# Interface changes in an antibody Fv against a Bacillaceae cupin protein

A loop glutamate was the most distinctive residue of the site on the target, a cupin domain-containing protein from Bacillaceae. Side chains from both variable domains of the starting antibody converged on it. All structures and binding changes described here were computed, and none was confirmed by measurement.

Target sequence: MEIKNISDFTNDNKVLKKVVYRTDYSTTVLVKLAPGGEVAEHNHPKHDIFVQVVGGEVKFVVNGEEHELSKDHLLRLEGHEKVSLQNNTEADATVYIILSKQ

Starting Fv: VH: QVQLVQSGAEVKKPGASVKVSCKASGYDFNTYLTHWVRQAPGQGLEWMGWIHRKRDSTNYAQKFQGRVTMTRDTSISTAYMELSRLRSDDTAVYYCARSLIKIGGRLYYYFAYWGQGTLVTVSS VL: DIQMTQSPSSLSASVGDRVTITCRASQSIGIKLNWYQQKPGKAPKLLIYAASKLESGVPSRFSGSGSGTDFTLTISSLQPEDFATYYCQQSYNLTYTFGQGTKVEIK

The predicted pose of the binder on its target:
Amino acid sequence: MEIKNISDFTNDNKVLKKVVYRTDYSTTVLVKLAPGGEVAEHNHPKHDIFVQVVGGEVKFVVNGEEHELSKDHLLRLEGHEKVSLQNNTEADATVYIILSKQ
Amino acid sequence: QVQLVQSGAEVKKPGASVKVSCKASGYDFNTYLTHWVRQAPGQGLEWMGWIHRKRDSTNYAQKFQGRVTMTRDTSISTAYMELSRLRSDDTAVYYCARSLIKIGGRLYYYFAYWGQGTLVTVSS
Amino acid sequence: DIQMTQSPSSLSASVGDRVTITCRASQSIGIKLNWYQQKPGKAPKLLIYAASKLESGVPSRFSGSGSGTDFTLTISSLQPEDFATYYCQQSYNLTYTFGQGTKVEIK
């Protein structure tokens, strides 16, 4: 059993992207975005992707379509789908991502 | 009660730098951006940029990139704007401002609170 | 940066006139547009946010419309206290640019 607190994941940059847990079949990632922070377009072949916006508001661009998601929005992506993230708000945003091997 | 109190008027020569301060009270300084806006005599409002609580969390208008530096001292709830290599066309009143948010399914930001303004005169 | 272009730069009008000011963005900003009124020696005052929503305490003769790139501020019946300079401002992408302003003067 491993217990961690999201508040313990910090740095001084606009973007924090850290692996929280890694198992044989899953990787979980925490993304924190200060105002103006972004994650460039990418995908995760051979994975199912599960996302929760933990706090703030984040613009997700998925296959060229924009989706502004906020606290408690849940998103599921197929691994081939390209996604980018941007925080266009004056508040910090936090996103938790689970990468599950297909 | 939200207040933004700025440092006093300054007279500078071309080529110098100026650093204007903005002391905040009545809110949690660490959770809001501080914006800077200037207005030359008889001219329009010009947004210069903002600073957040972390050093990499700034955004400057392209016109001022490379000449403006925004900093803050959270221990005294004070934001600073420094403009370098001053020219005569930098003569303006410089304002700090704080946004307020309206929520209606989306986040809508507007400048609700303004400092009193600091006149910076650049002349030889 | 997103450029905001206001028209006209100035206008002269009489009390009771209908006044229309336009603002154009260099790219779509949805409805993330504010209108401010500024009188000499004073900080700007918010009139309209989200393109069309009236701020509390602002008279109902003020209205805003538009979305995307084209926006309008309307004063349905100009009053003596409305002679001022008006600014649009976009708030779409954390760059908060203003239009150049429209001065409304007494005829």
């Amino acid at each position: 059993m491993e217990i961690k607190n999201i508040s313990d994941f910090t740095n001084d940059n606009k973007v924090l992207k850290k692996v929280v847990y890694r198992t044989d079949y899953s990787t979980t990632v925490l993304v924190k975005l200060a105002p103006g922070g972004e994650v460039a377009e990418h995908n995760h072949p051979k994975h199912d992707i599960f996302v929760q916006v933990v706090g703030g508001e984040v613009k997700f661009v998925v296959n060229g379509e924009e989706h502004e998601l906020s606290k408690d929005h849940l998103l599921r992506l197929e691994g081939h789908e390209k996604v980018s993230l941007q925080n266009n708000t004056e508040a910090d945003a936090t996103v938790y991502i689970i990468l599950s091997k297909q | 009660q939200v207040q933004l109190v700025q440092s006093g008027a300054e007279v500078k020569k071309p080529g110098a730098s100026v650093k204007v301060s903005c002391k905040a009270s009545g809110y949690d300084f660490n959770t809001y951006l501080t914006h800077w806006v200037r207005q030359a005599p008889g001219q329009g409002l010009e947004w210069m940029g903002w600073i957040h609580r972390k050093r990499d969390s700034t955004n400057y208008a392209q016109k001022f990139q490379g000449r403006v530096t925004m900093t803050r001292d959270t221990s005294i709830s004070t934001a600073y704007m420094e403009l370098s290599r001053l020219r005569s066309d930098d003569t303006a009143v410089y304002y700090c401002a704080r946004s307020l948010i309206k929520i209606g399914g989306r986040l809508y930001y507007y400048f609700a609170y303004w400092g009193q303004g600091t006149l910076v005169t650049v002349s030889s | 940066d997103i450029q905001m272009t206001q028209s006209p730069s100035s206008l002269s009008a009489s009390v009771g006139d209908r006044v229309t000011i336009t603002c154009r963005a260099s790219q779509s900003i949805g409805i993330k547009l504010n209108w401010y009124q500024q009188k000499p020696g004073k900080a700007p005052k918010l009139l309209i946010y989200a393109a069309s929503k009236l701020e509390s305490g602002v008279p109902s003769r003020f209205s805003g419309s538009g979305s995307g790139t084209d926006f309008t501020l309307t004063i349905s019946s100009l009053q003596p206290e409305d002679f001022a300079t008006y600014y649009c401002q976009q708030s779409y992408n954390l760059t908060y640019t203003f239009g150049q302003g429209t001065k409304v003067e007494i005829k």

Numbering runs sequentially along each chain. Antibody residues are labelled VH or VL, and unlabelled residues belong to the target. The glutamate, Glu90, initially formed hydrogen bonds with VH His35, VH Ser99 and VL Tyr96, while CDR-H3 reached the strand residues Glu57 and Glu68. Each mutant was compared with its parent, the best design up to that point.

## VL Leu94Val

The predicted consequence of VL Leu94Val for complex formation was a gain. In CDR-L3, the leucine had packed against target Pro35, Asn88, Thr89 and Glu90, whereas the shorter valine reached only Asn88 and Thr89. VL Tyr92 gained a hydrogen bond to Glu66, which may have offset the lost packing. This mutant became the parent.

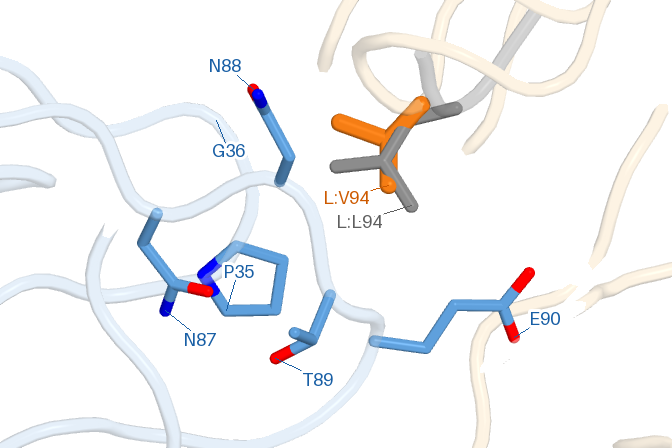
VL Leu94Val near Pro35 and Asn88 to Glu90, with the old side chain gray, the new one orange and target residues blue. Here and below, any dashes link polar atoms that lie close in one sampled model; a bond that most other predictions lack is treated as absent in the text.

## VH Arg106Tyr + VH Tyr109Phe + VL Val94Leu

For this combination, the prediction was enhanced binding. In CDR-H3, VH Tyr106 exchanged the arginine's salt bridge to Glu68 for a backbone hydrogen bond there and packing across Glu57, Glu68, Leu69, Ser70 and His73. Its neighbours VH Gly105 and VH Leu107 gained backbone hydrogen bonds to Ser70 and Glu57. VH Phe109 lost the hydrogen bond to the Glu90 backbone but stayed packed, and VL Leu94 recovered its original contacts.

A closer fit of CDR-H3 against the strands plausibly helped, although no change was isolated. All three were carried forward.

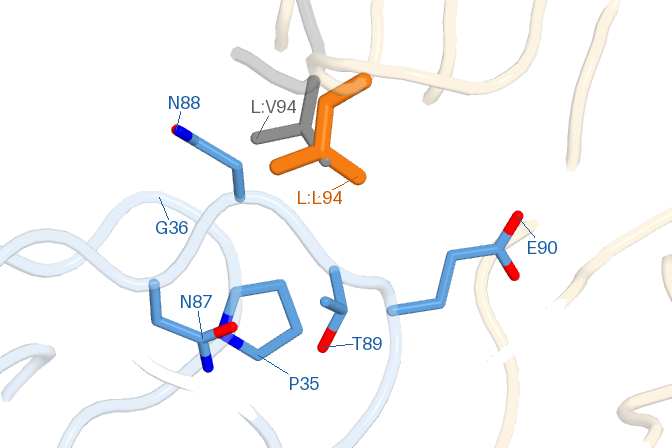
VL Val94Leu beside target Pro35, Asn88, Thr89 and Glu90.

## VL Lys32Arg + VL Leu94Tyr

When this pair was examined, predicted binding was greatly diminished. In the parent, VL Lys32 of CDR-L1 formed a salt bridge with Glu57, and VL Leu94 nestled against the Glu90 loop. The mutant could not be placed reliably on the target, so contacts offered no explanation. The parent was retained.

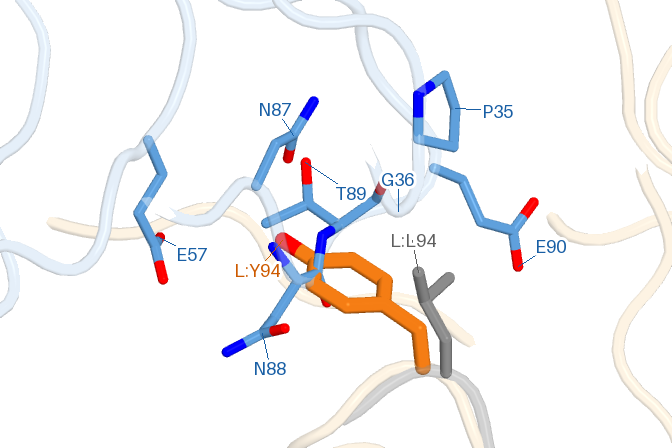
VL Leu94Tyr, overlaid on the parent's pose, near target Pro35 and Asn88 to Glu90.

## VH Tyr32Pro

With VH Tyr32Pro in place, the Fv was predicted to outbind its parent. The CDR-H1 tyrosine had made no consistent target contact, whereas the proline packed against Glu90. Proline restricts the backbone and may have steadied the loop. The change was kept, despite the loss of a salt bridge between VH Arg53 and Asp92.

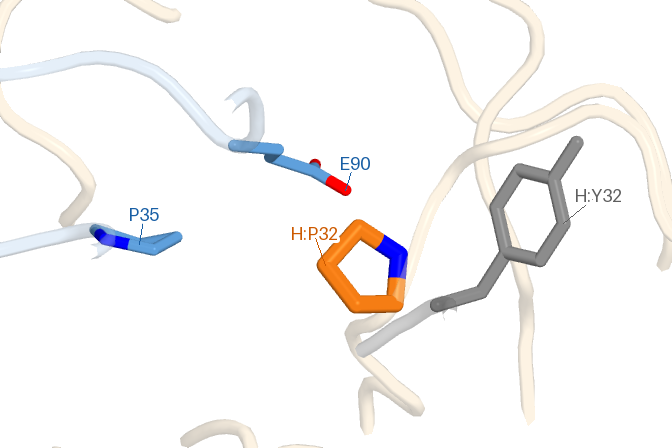
VH Tyr32Pro with target Pro35 and Glu90.

## VH His52Asn + VH Tyr106Arg + VH Phe109Tyr

These changes were expected to leave the Fv binding less tightly. VH Asn52 in CDR-H2 only grazed Pro35, against which the histidine had packed. VH Arg106 formed salt bridges with Glu57 and Glu68 but gave up Leu69, Ser70 and His73, and the VH Gly105 bond to Ser70 disappeared. VH Tyr109 added hydrogen bonds to the backbone of Glu90 and Ala91. The new polar contacts apparently did not repay the lost packing, and the mutant was discarded.

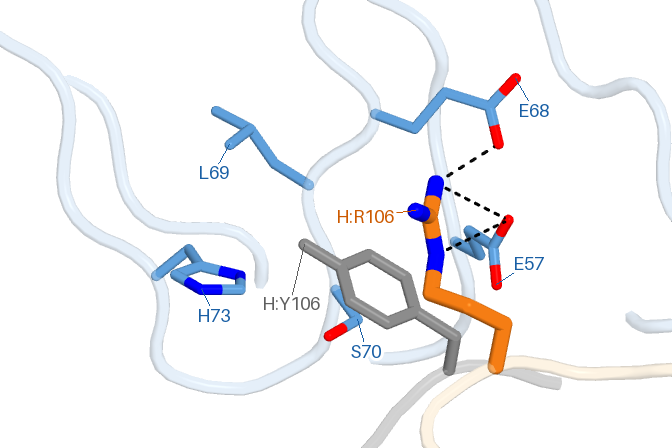
VH Tyr106Arg against target Glu57, Glu68, Leu69, Ser70 and His73.

## VH Arg55Leu + VL Tyr96Lys

The computed effect of this pair on complex formation was a gain. In CDR-H2, VH Arg55 had contacted the Asn13 backbone, Ala34 and Asp92, whereas the leucine rested on Asp12 and Asn13. VL Lys96 replaced the tyrosine's hydrogen bond to Glu90 with a salt bridge, supplying a countercharge for the enclosed carboxylate. Either change could have produced the gain, and both entered the parent.

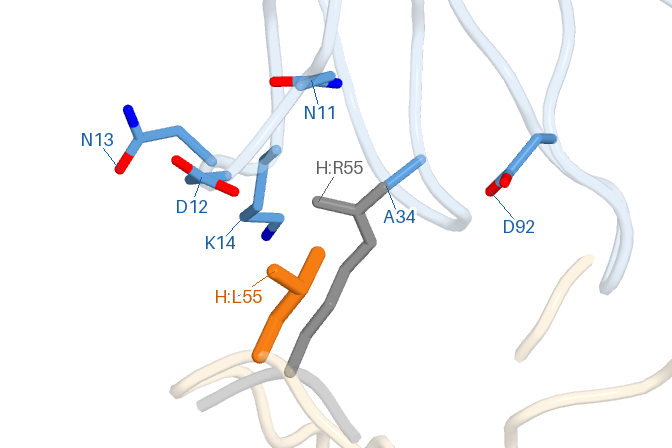
VH Arg55Leu near target Asp12, Asn13, Ala34 and Asp92.

## VH Ser99Val + VH Phe109Trp + VL Leu94Arg

The prediction for this mutant was sharply reduced binding. VH Val99 touched Glu90 but lacked the serine's hydrogen-bonding hydroxyl, and VH Trp109 lost contact with Ala91. VL Arg94 left the Glu90 loop for Gly36 and a salt bridge with Glu38, bringing its positive charge close to Lys14. Both effects around Glu90 and this repulsion may have contributed. None of the changes was kept.

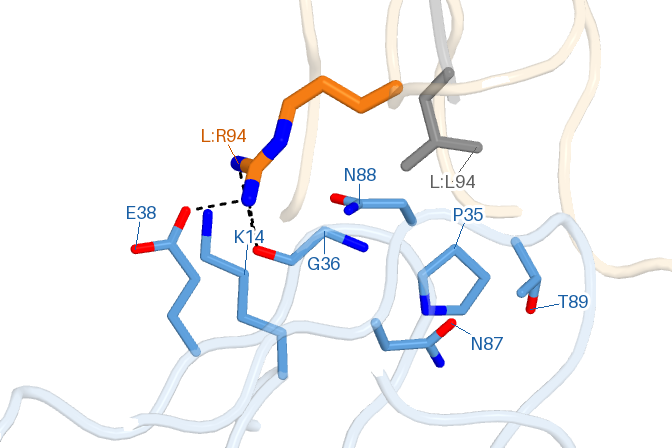
VL Leu94Arg among target Lys14, Pro35, Gly36, Glu38 and Asn88.

## VH Ser57Tyr + VL Lys32Thr

Modelled binding was diminished by this pair, and the parent stood. VH Tyr57 retained the serine's contact with Lys14 and added a hydrogen bond to the Pro35 backbone. VL Thr32, short and uncharged, lost the salt bridge to Glu57. That loss was a plausible cause, although it was not tested alone.

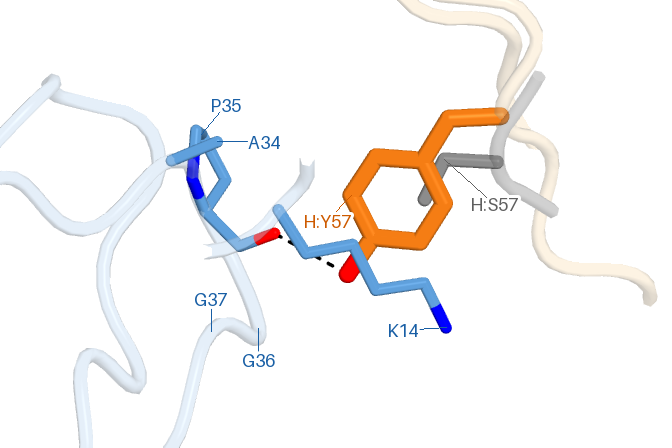
VH Ser57Tyr near target Lys14 and Pro35.

## VH Leu55Arg + VH Ser99Ala

With both changes in place, the Fv was predicted to underperform the parent. VH Arg55 traded packing on Asp12 and Asn13 for hydrogen bonds to their backbone and contact with Ala34. VH Ala99 lost the hydrogen bond to Glu90, presumably leaving the carboxylate less well satisfied. Neither change was adopted.

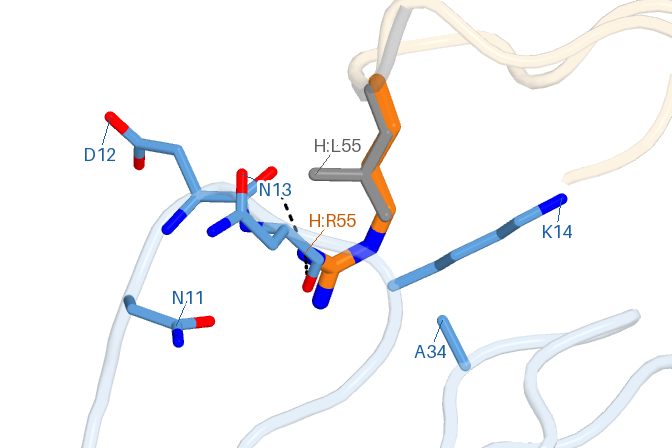
VH Leu55Arg beside target Asp12, Asn13 and Ala34.

## VH Leu55Ser

VH Leu55Ser was expected to leave binding much weaker. The small serine only brushed Asp12, where the leucine had covered Asp12 and Asn13. Farther away, VH Tyr106 lost its Ser70 contact and its bond to the Glu68 backbone. This suggested that the leucine helped to seat the whole Fv, and it was retained.

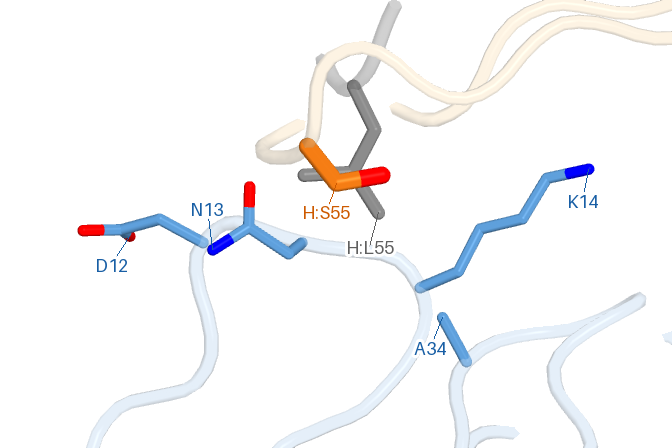
VH Leu55Ser near target Asp12 and Asn13.

## VH Leu55Phe + VH Tyr106Phe + VH Phe109Leu

The predicted consequence of these changes was a large loss of binding. VH Phe55 spread across Asn11 to Lys14 and Ala34, more surface than the leucine had covered. VH Phe106 stayed on the strand but, lacking a hydroxyl, lost the hydrogen bond to the Glu68 backbone. VH Leu109 kept Glu90 and gave up Thr89 and Ala91. The CDR-H3 losses may have dominated, and the mutant was set aside.

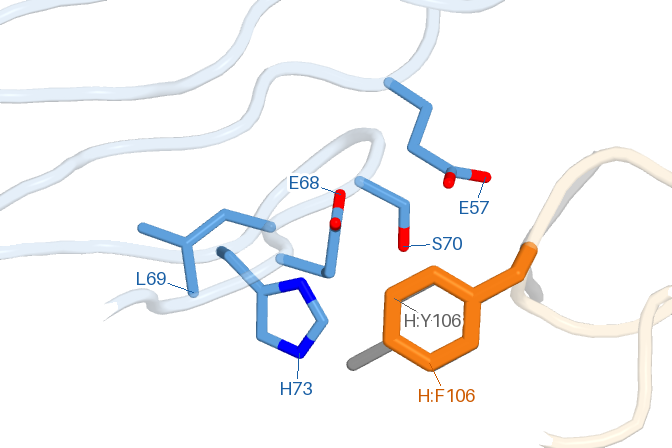
VH Tyr106Phe against target Glu57, Glu68, Leu69, Ser70 and His73.

## VH Ser99Ala

For VH Ser99Ala alone, the prediction was reduced binding. Alanine packed against Glu90 but could not replace the serine's hydrogen bond, which pointed to a real role for the hydroxyl. This change could also have explained the earlier decline with VH Leu55Arg. The serine was kept.

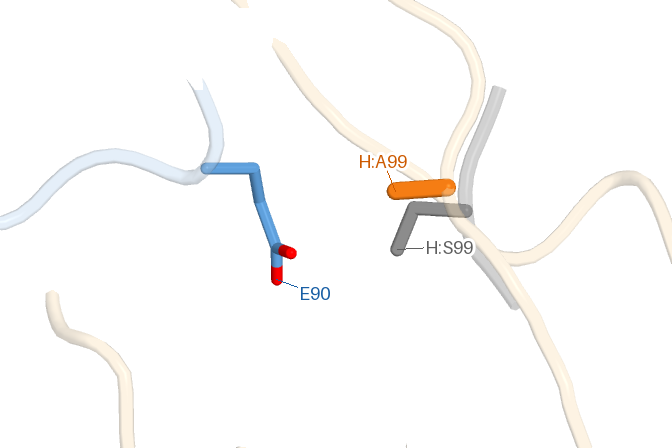
VH Ser99Ala beside target Glu90.

## VL Leu94Ser

On examination, VL Leu94Ser greatly diminished predicted binding. The leucine's packing on Pro35, Asn88, Thr89 and Glu90 gave way to a main-chain hydrogen bond with Asn88. Since valine had done well in an earlier parent, the position appeared to need branched, nonpolar bulk more than leucine specifically. The parent was unchanged.

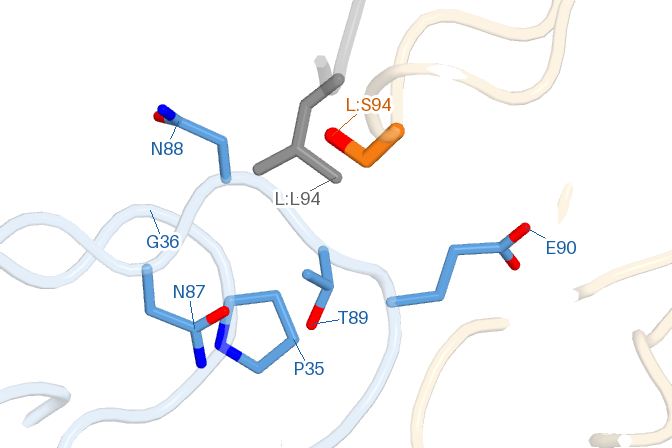
VL Leu94Ser near target Pro35 and Asn88 to Glu90.

## VL Tyr92Arg

With VL Tyr92Arg in place, the Fv was predicted to roughly match the parent. Hydrogen bonds to Glu66 and Glu68 were exchanged for a salt bridge with Glu68. These acidic residues seemed to accept either kind of polar partner, and the tyrosine stayed.

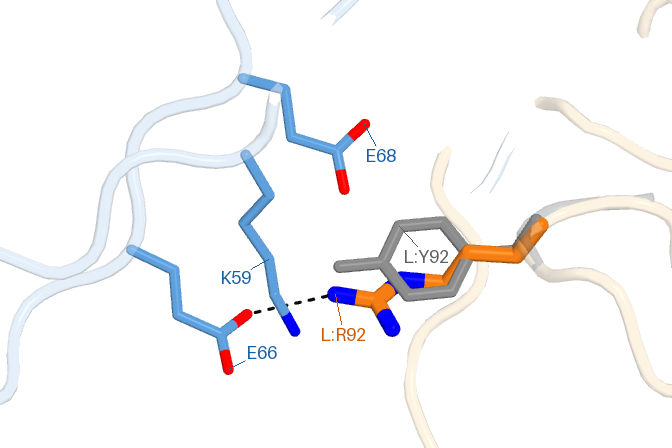
VL Tyr92Arg facing target Lys59, Glu66 and Glu68.

## VH Leu55Asp

VH Leu55Asp was expected to leave binding less tight and was not kept. The aspartate made only marginal contact with Asp12 and Lys14 in place of the leucine's packing on Asp12 and Asn13. As with serine, a short polar side chain seemed unable to cover this loop. The contacts did not clearly explain why aspartate cost less.

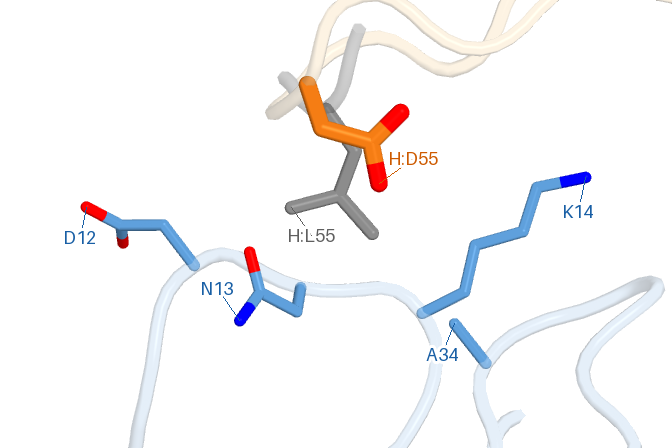
VH Leu55Asp near target Asp12, Asn13 and Lys14.

## VH Leu33Ile + VL Lys32Asn + VL Asn93His

The computed effect of this combination on complex formation was a large loss. VH Ile33 preserved the leucine's packing on Pro35 and Glu90. VL Asn32 lost the Glu57 salt bridge, and VL His93 lost a faint contact with Asn88. The missing salt bridge was a likely contributor but was not isolated. The parent was retained.

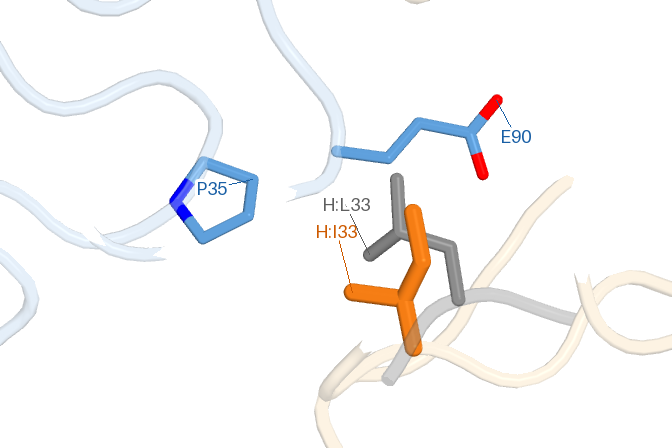
VH Leu33Ile with target Pro35 and Glu90.

## Final design and preferences of the site

The best design carried VH Tyr32Pro + VH Arg55Leu + VH Arg106Tyr + VH Tyr109Phe + VL Tyr96Lys. It was predicted to bind far better than the starting Fv, with a confidently modelled interface.

Final Fv: VH: QVQLVQSGAEVKKPGASVKVSCKASGYDFNTPLTHWVRQAPGQGLEWMGWIHRKLDSTNYAQKFQGRVTMTRDTSISTAYMELSRLRSDDTAVYYCARSLIKIGGYLYFYFAYWGQGTLVTVSS VL: DIQMTQSPSSLSASVGDRVTITCRASQSIGIKLNWYQQKPGKAPKLLIYAASKLESGVPSRFSGSGSGTDFTLTISSLQPEDFATYYCQQSYNLTKTFGQGTKVEIK

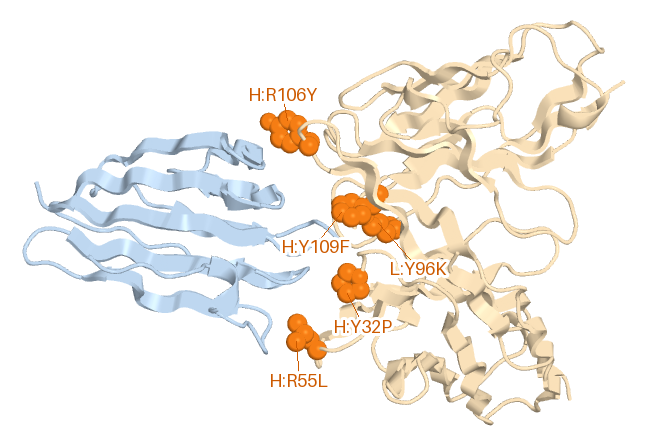
The final complex, with the target pale blue, the Fv pale orange and side chains that differ from the start as orange spheres.

The predictions favored surrounding Glu90 with polar partners (VH His35, VH Ser99 and VL Lys96) and nonpolar packing (VH Leu33, VH Phe109, and leucine or valine at VL 94). Proline was preferred to tyrosine at VH 32, although its Glu90 contact did not persist. Along the strands, the favored designs paired VH Tyr106 with backbone hydrogen bonds from its neighbours and kept VL Lys32 against Glu57, while VL 92 accepted tyrosine or arginine. The loop at Asp12 and Asn13 was best served by leucine at VH 55.

The predictions argued against removing the VH Ser99 hydroxyl, placing short polar residues at VH 55 or putting serine at VL 94. Replacing VL Lys32, or putting tyrosine or arginine at VL 94, also appeared unfavorable, though only in combination with other changes.